Nanobody variants against a serine/threonine protein phosphatase

The target is serine/threonine protein phosphatase 1 from the Bacteroidota/Chlorobiota group.

Target sequence: MGLIAVGDIHGCLESLNALLDRLNPSSDDHLLFVGDYIDRGPDSRGVIDRLLDLRGSISCTFLRGNHEAMMIDYLDSGAFSLWRMNGGVSTLQSYLKGEGSEVHIPAAHAEFVRDTKLYHETDDFLFVHAGLRPDLTVEENLDQPDEEVLLWERGHLEASGLAWEKTVVCGHTPQPDPISHEKLILIDTGCVYHMKPGMGRLTAVHLPQREFIDVPYADG

Starting nanobody, numbered sequentially along the chain: QVQLVESGGGMVQPGGSLRLSCAASGFTFSYYYMSWVRRAPGKGPEWVSVILPDGGGSSYADSVEGRFTISRDNAKNTLYLQMNSLKPEDTALYYCARNASYSDLLIFDYWGQGTQVTVSS

This is the structural model for those sequences.
Amino acid sequence: MGLIAVGDIHGCLESLNALLDRLNPSSDDHLLFVGDYIDRGPDSRGVIDRLLDLRGSISCTFLRGNHEAMMIDYLDSGAFSLWRMNGGVSTLQSYLKGEGSEVHIPAAHAEFVRDTKLYHETDDFLFVHAGLRPDLTVEENLDQPDEEVLLWERGHLEASGLAWEKTVVCGHTPQPDPISHEKLILIDTGCVYHMKPGMGRLTAVHLPQREFIDVPYADG
Amino acid sequence: QVQLVESGGGMVQPGGSLRLSCAASGFTFSYYYMSWVRRAPGKGPEWVSVILPDGGGSSYADSVEGRFTISRDNAKNTLYLQMNSLKPEDTALYYCARNASYSDLLIFDYWGQGTQVTVSS
């Protein structure tokens, strides 16, 4: 019934809990998460636990953020340089067992991250973590999708026009307030960046109504 | 019209310090990873350091780690490289470079003119 899109969480478990309490979604709602569940914040493991639990009770779509892609690369090949620079240490720390240095990532968490979607399309909206090429239609972008664009693109925020035939809903680029334009909705309000002036909120939007709900950072 | 203009180079004795600056214009500076790259005489480019768009993380080549510090001021659209404990092998033309790829940080699309650093007795 109701479609609710949720912005970048980045390990902010208590902020996610506060947002879900305020949203109070019903079994008729569909929750769509734009990615970046992990890294930087205090409890990446806890966020994934919460999302797995939520998926058992409410219809959910989980998109892949660039941070999940970096974790997948780590799981597949041990590649860590880019992920470390982008906060991957905080995620690994949330998976430490006991007081040693042994990291344990449960199979269910690895599977969750690998099963995330690059995008989700409805009649009126395209949901993606970062964006699309601004000079191509949505159809053209998706004909031969470019993962780097879908997960990392910021060029649409600089473009003088957007060639998109439907509204793109995304996160990835923190803003002090959500963007709500004809062709672009951006709901990353920098939850994990609570120390920066104007940042530190976790935002969701009810669609198609474009009703925004947020909570302030709640993780300490 | 992306422009990157480096300054702050010069001659310095071994063990000395210099601070390089790069003034950026023509793009949204805070959206891009930025790097310093250097070219010693007769050699190809050597990546020196990279910094995240928000300044919250950085990485360094082994040859300079512990001695060089990259930073940025997004309000002033300026990238910096603080170079301490300089060695003769640091002698090079230093370029400010904008990273072209968000996932491969060794690909650059715009470069400045470079600023010369010479470390000699």
């Amino acid at each position: 019934m109701g479609l609710i899109a949720v912005g970048d969480i980045h390990g902010c478990l208590e902020s996610l809990n506060a947002l879900l309490d305020r949203l109070n979604p019903s079994s008729d709602d569909h929750l769509l998460f734009v990615g970046d569940y992990i890294d930087r914040g205090p409890d990446s493991r806890g966020v994934i636990d919460r999302l797995l639990d939520l998926r058992g009770s409410i219809s959910c779509t989980f998109l892949r953020g660039n941070h999940e892609a970096m974790m997948i690369d780590y799981l597949d090949s041990g590649a860590f340089s880019l992920w470390r620079m982008n906060g991957g240490v905080s995620t690994l720390q949330s998976y430490l067992k006991g007081e040693g240095s042994e990291v344990h990532i449960p199979a269910a968490h690895a599977e969750f991250v690998r099963d995330t979607k690059l995008y989700h399309e409805t009649d009126d909206f395209l949901f993606v973590h970062a964006g699309l090429r601004p000079d191509l239609t949505v159809e053209e972008n998706l004909d031969q999708p470019d993962e780097e664009v879908l997960l990392w693109e910021r060029g649409h925020l600089e473009a003088s026009g957007l060639a998109w035939e439907k509204t793109v809903v995304c996160g990835h680029t923190p803003q002090p307030d959500p963007i709500s334009h004809e062709k672009l909705i951006l709901i990353d309000t920098g939850c994990v960046y609570h120390m920066k002036p104007g940042m530190g909120r976790l935002t969701a939007v009810h669609l198609p109504q474009r009703e925004f709900i947020d909570v302030p950072y709640a993780d300490g | 019209q992306v422009q990157l203009v480096e300054s702050g180079g010069g001659m310095v004795q071994p063990g000395g310090s210099l601070r390089l600056s790069c003034a950026a214009s023509g793009f949204t500076f805070s959206y891009y990873y930025m790097s310093w790259v250097r070219r010693a005489p007769g050699k190809g480019p050597e990546w020196v350091s990279v910094i995240l768009p928000d300044g919250g993380g950085s990485s360094y080549a082994d040859s300079v780690e512990g001695r060089f510090t990259i930073s940025r001021d997004n309000a002033k659209n300026t990238l910096y490289l603080q170079m301490n404990s300089l060695k003769p092998e640091d002698t090079a033309l230093y370029y400010c470079a904008r990273n072209a790829s968000y996932s491969d940080l060794l690909i650059f699309d715009y470069w400045g003119q470079g600023t010369q650093v010479t470390v000699s007795s």

However plausible they seem, the structures and binding effects described here are computed predictions, not measurements.

The first trial combines p.Ser101Phe and p.Tyr102Gly in the binder's CDR3, and predicted affinity is far lower. In the starting design, Ser101 hydrogen-bonds to target Glu148, while Tyr102 makes a backbone hydrogen bond to that glutamate and rests against target Trp152. The variant cannot be placed reliably, but losing both a hydroxyl and the ring beside Trp152 is a plausible cause. The starting design remains the parent sequence, on which each trial builds until a better variant replaces it.

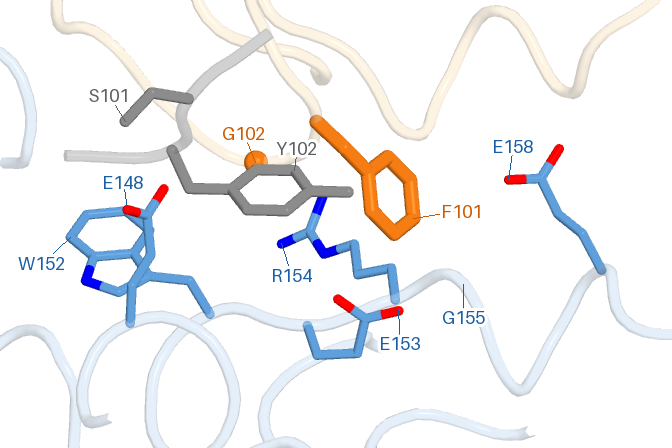
Substitutions p.Ser101Phe and p.Tyr102Gly are overlaid on the parent pose near target Glu148 and Trp152, with old side chains gray, new ones orange and target residues blue. The close-ups each come from a single predicted structure, whose polar contacts are dashed; some don't hold up in repeat predictions, and the text doesn't count them.

With p.Pro53Ala in CDR2, predicted affinity is essentially unchanged. Proline and alanine alike only graze target Arg154. Binder Tyr33 loses its packing against target Met85 and Trp152, apparently at little cost, and the substitution is not adopted.

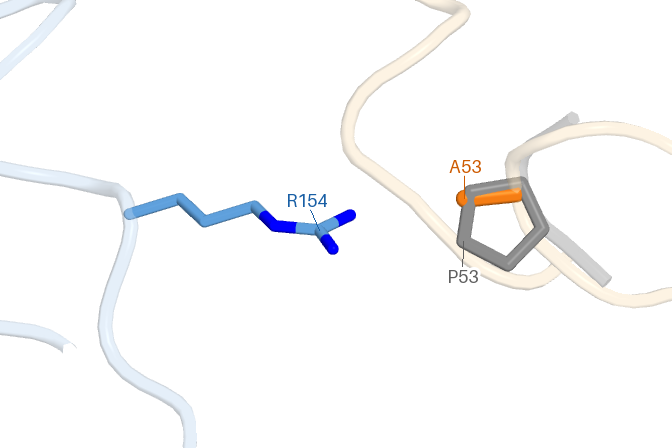
Substitution p.Pro53Ala is shown beside target Arg154.

The CDR1 variant carrying p.Phe27Asn and p.Tyr33Ile is expected to be a weaker binder. Binder Phe27 hardly reaches target Glu158, whereas Tyr33 lies against target Met85 and Trp152 and hydrogen-bonds to Asn86. Isoleucine cannot supply that bond, and replacing Phe27 may disturb the loop's own packing. With no dependable structure and both changes made together, the cause stays open, and neither is kept.

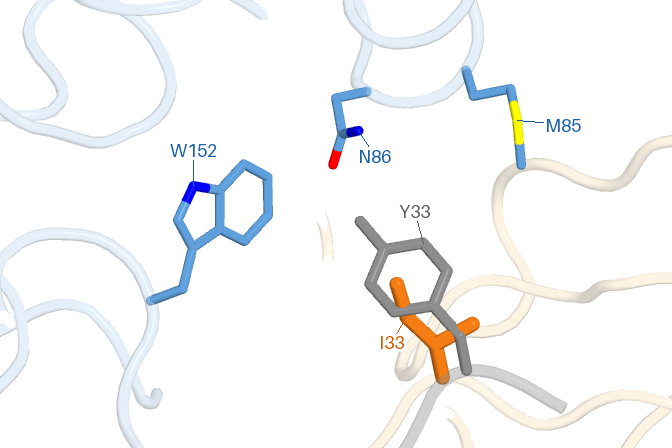
Substitution p.Tyr33Ile is shown with target Met85, Asn86 and Trp152.

On its own, p.Tyr31Val in CDR1 is predicted to diminish binding. The parent tyrosine spreads across target Arg154, Leu157, Glu158 and Thr173, with a backbone hydrogen bond to Arg154. The variant's pose is uncertain, but a short, branched valine probably cannot cover the surface that an aromatic ring does. Tyr31 stays.

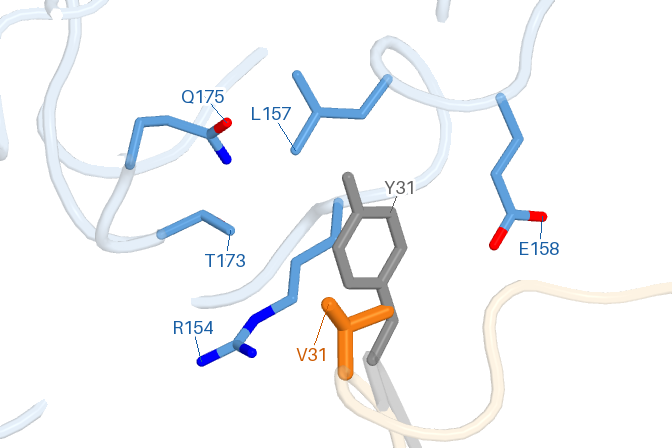
Substitution p.Tyr31Val appears among target Arg154, Leu157, Glu158 and Thr173.

The next trial makes p.Ser103Thr in CDR3, and the modelled interface improves greatly. Serine only brushes target Leu82 and Glu148, whereas threonine settles against Leu82 and Trp152. Its extra methyl group seems to suit this hydrophobic patch, outweighing the loss of the backbone hydrogen bond between binder Tyr31 and target Arg154. This variant becomes the parent sequence.

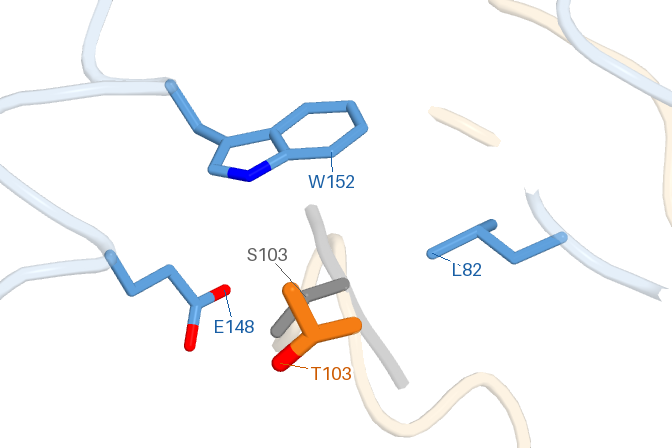
Substitution p.Ser103Thr is drawn with target Leu82, Glu148 and Trp152.

Pairing p.Tyr31Phe in CDR1 with p.Asp104Asn in CDR3 is predicted to boost binding. Phenylalanine keeps the tyrosine's contacts with target Arg154, Leu157 and Glu158, suggesting that the ring matters more than the hydroxyl. Binder residue 104 has no lasting target contact in either form, so the contacts do not explain the gain. Both substitutions enter the parent sequence.

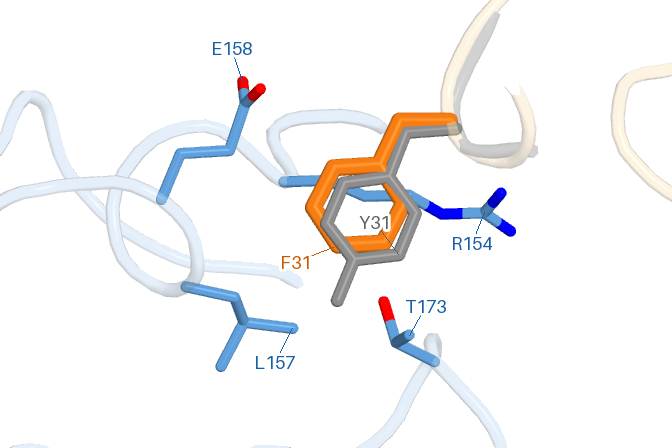
Substitution p.Tyr31Phe is shown with target Arg154, Leu157, Glu158 and Thr173.

When p.Phe27His and p.Thr28Tyr in CDR1 join p.Ser101Lys and p.Tyr102Ile in CDR3, the modelled interface deteriorates sharply. Binder residue 27 remains peripheral, while Tyr28 keeps the backbone hydrogen bond to target Glu158 but loses the one made by threonine's side chain. Lys101 forms a salt bridge with target Glu148, and Ile102 retains its backbone bond there while touching target Leu82 and Trp152. However, binder Thr103 loses its packing against those two hydrophobic residues, and Tyr33 parts from target Met85. The new contacts apparently fail to repay these losses, and the set is discarded.

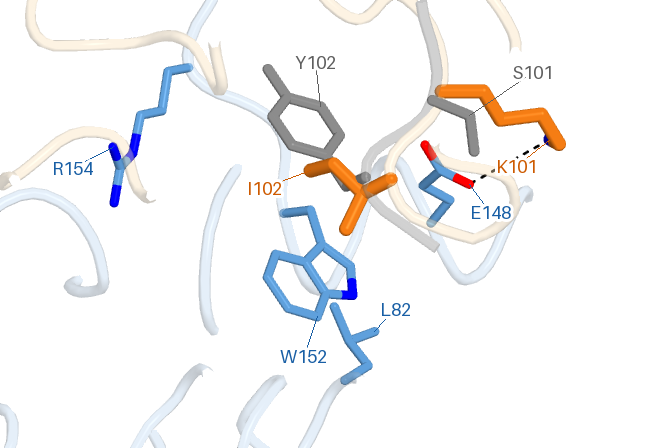
Substitutions p.Ser101Lys and p.Tyr102Ile appear with target Leu82, Glu148, Trp152 and Arg154.

A variant with p.Leu52Tyr in CDR2 and p.Tyr102Leu in CDR3 is far inferior by the score. In the parent sequence, Leu52 fits against target Met85 and Asn86, and Tyr102 against target Glu148 and Trp152. No trustworthy pose emerges for the variant. Tyrosine may crowd the first site, or leucine may poorly replace a flat ring at the second, and neither is carried forward.

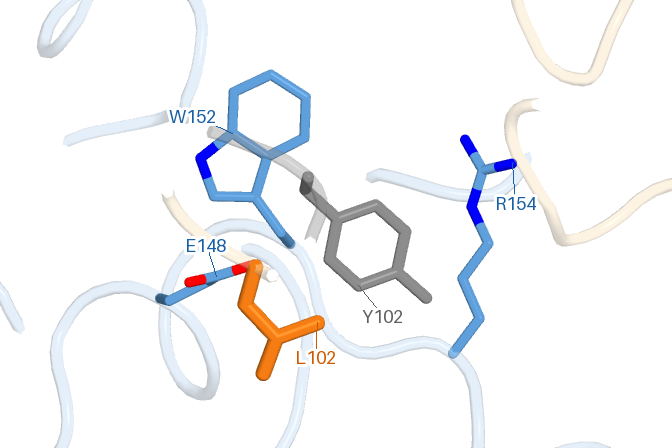
Substitution p.Tyr102Leu is overlaid on the parent pose near target Glu148, Trp152 and Arg154.

For p.Tyr33Trp in CDR1 together with p.Ser58Thr in CDR2, predicted affinity is lower. Tryptophan spans target Leu82, Met85, Asn86 and Trp152 but gives up the hydrogen bond to Asn86, while binder residue 58 still only skims Met85. Binder Thr103 meanwhile loses its packing against Leu82 and Trp152 and a hydrogen bond it makes to target Glu148 in the parent. The larger ring may be displacing a useful neighbour, and the parent sequence stands.

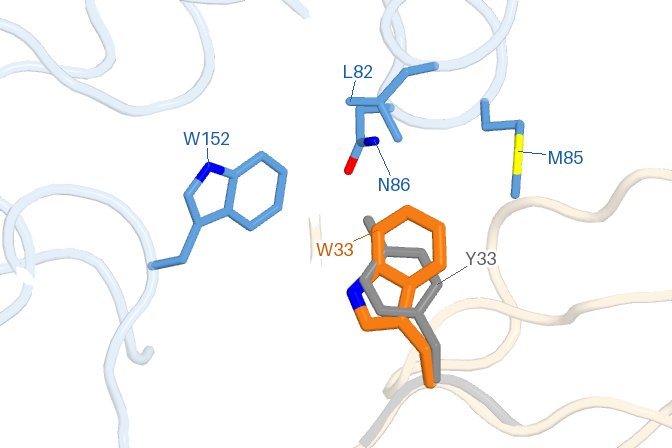
Substitution p.Tyr33Trp is drawn among target Leu82, Met85, Asn86 and Trp152.

Combining p.Phe31His in CDR1 with p.Leu52Tyr, p.Asp54Pro and p.Ser59Gly in CDR2 is expected to give a much weaker binder. Parent Phe31 covers target Arg154, Leu157 and Glu158, Leu52 and Ser59 both meet target Met85, and Asp54 lightly contacts target Tyr193 and Lys196. The new contacts cannot be assigned with confidence. Histidine is more polar than phenylalanine, and proline and glycine could reshape CDR2. Tyr52 again accompanies a large decline, though again not alone. None is retained.

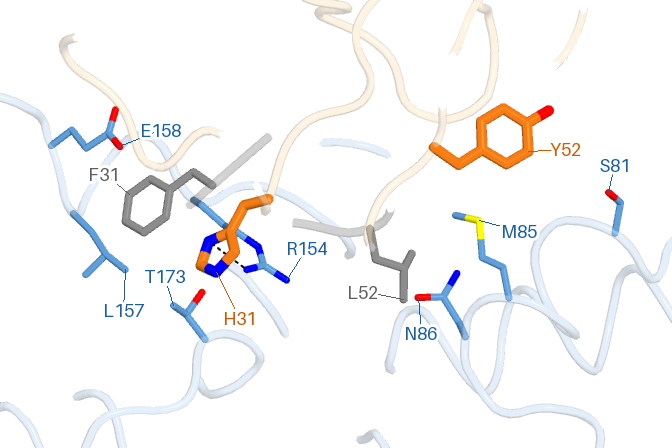
Substitutions p.Phe31His and p.Leu52Tyr are shown with target Met85, Asn86, Arg154, Leu157 and Glu158.

A variant joining p.Phe31Tyr and p.Tyr33Asn in CDR1 to p.Thr103Ile and p.Phe108Tyr in CDR3 is superior by the score. The restored Tyr31 adds target Thr173 to the ring's contacts. Asn33 gives up tyrosine's contacts with target Met85, Asn86 and Trp152, and binder residue 108 has no persistent contact before or after. Ile103 loses threonine's contact with target Leu82 and its hydrogen bond to Glu148, but lies against Trp152 and Glu148, while binder Tyr102 ceases to pack against that glutamate. A smaller residue 33 may leave room for a larger, nonpolar residue 103, although no single change can be credited. All four pass into the parent sequence.

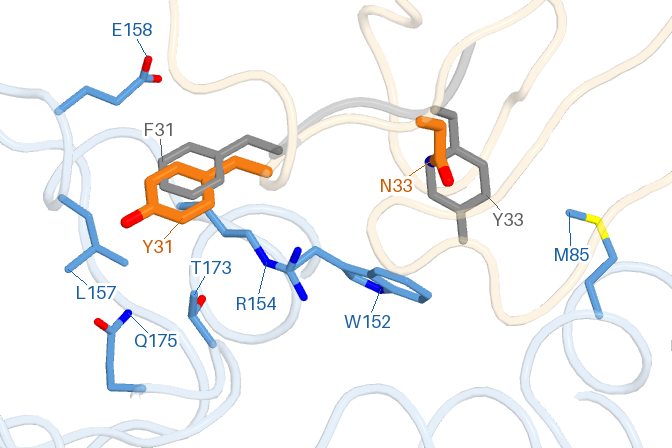
Substitutions p.Phe31Tyr and p.Tyr33Asn appear with target Met85, Trp152, Arg154, Leu157, Glu158 and Thr173.

Together, p.Tyr31Ser and p.Tyr32Lys in CDR1, p.Ser58Tyr in CDR2 and p.Ile103Trp in CDR3 are predicted to diminish binding severely. Ser31 reaches only target Arg154, Lys32 loses tyrosine's hydrogen bond to target Glu158, and residue 58 stays marginal. Hydrogen bonds from binder Thr28 to Glu158 and from binder Asp54 to target Tyr193 also vanish. Trp103 extends to target Ala69, Met70 and Leu82, and Tyr102 regains its packing against target Glu148, but this seems too little to offset a loosened CDR1. The variant is set aside.

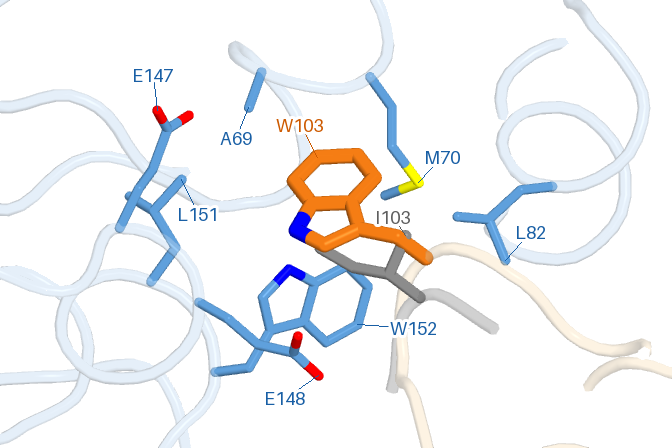
Substitution p.Ile103Trp is drawn with target Ala69, Met70, Leu82, Glu148 and Trp152.

With p.Thr28Val in CDR1, p.Leu52Ser in CDR2, and p.Ser101Arg and p.Leu105Ile in CDR3, predicted affinity is much lower. The variant has no reliable placement, so explanations rest on the parent's contacts. Valine lacks the hydroxyl that bonds to target Glu158, and serine offers target Met85 less surface than leucine. Arginine may be too long for the site at target Glu148, and isoleucine alters the shape that meets target Leu82 and Met85. The parent sequence is kept.

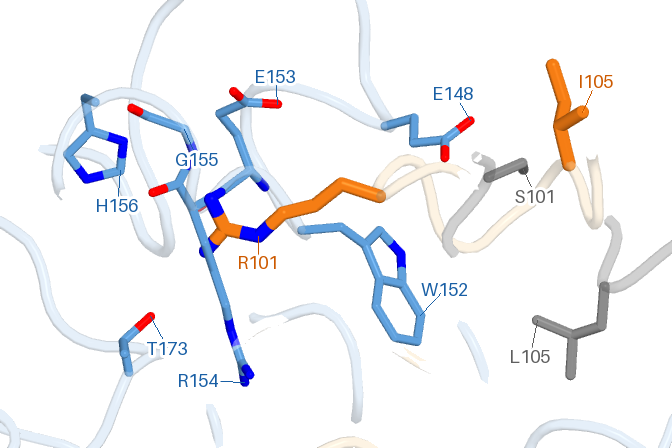
Substitutions p.Ser101Arg and p.Leu105Ile are overlaid on the parent pose with target Glu148, Trp152 and Arg154.

A design bearing p.Phe27Arg in CDR1, p.Ser59Trp in CDR2, and p.Ser101Asn and p.Tyr102Gln in CDR3 is expected to be a far weaker binder. Its pose is too uncertain to give new contacts. Parent Phe27 is peripheral, but tryptophan may not fit where Ser59 meets target Met85, and the CDR3 changes may disturb the hydrogen bonds to target Glu148 and the packing against Trp152. These substitutions are dropped.

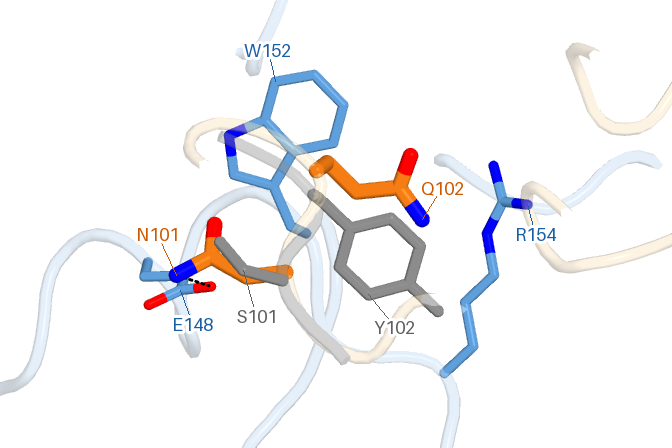
Substitutions p.Ser101Asn and p.Tyr102Gln are shown near target Glu148, Trp152 and Arg154.

The best design overall differs from the start by p.Tyr33Asn, p.Ser103Ile, p.Asp104Asn and p.Phe108Tyr. Its predicted affinity is far higher, and its interface is modelled with confidence.

Final sequence: QVQLVESGGGMVQPGGSLRLSCAASGFTFSYYNMSWVRRAPGKGPEWVSVILPDGGGSSYADSVEGRFTISRDNAKNTLYLQMNSLKPEDTALYYCARNASYINLLIYDYWGQGTQVTVSS

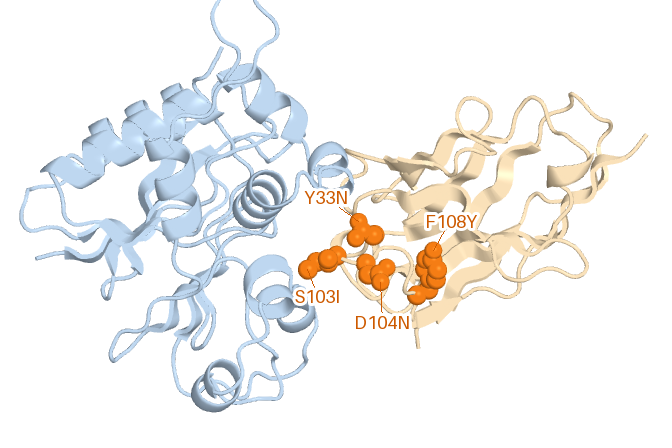
The whole final complex shows the target in pale blue and the binder in pale orange, with side chains that differ from the start as orange spheres.

Against this target, the predictions favor an aromatic tyrosine or phenylalanine at binder position 31, lying across target Arg154, Leu157 and Glu158, with Thr28 and Tyr32 offering hydroxyls to Glu158. In CDR3 they favor a small hydrogen-bonding Ser101 at target Glu148, an aromatic Tyr102 against target Trp152, and a moderately sized, branched threonine or isoleucine at 103 beside that tryptophan. Threonine at 103 is the only gain traced to a single substitution. Binder Val50, Leu52, Ser59 and Leu105 provide a compact, mostly aliphatic surface for target Met85, and Asp54 hydrogen-bonds to target Tyr193. Position 33 need not touch the target, at least alongside the other final substitutions.

The predictions disfavor small residues at 31. They also disfavor replacing Ser101, Tyr102, Thr28 or Leu52, or placing tryptophan at 33 or 103, although that evidence comes only from combined substitutions. Added bulk or a new salt bridge appears to be a poor exchange when established contacts are lost with it.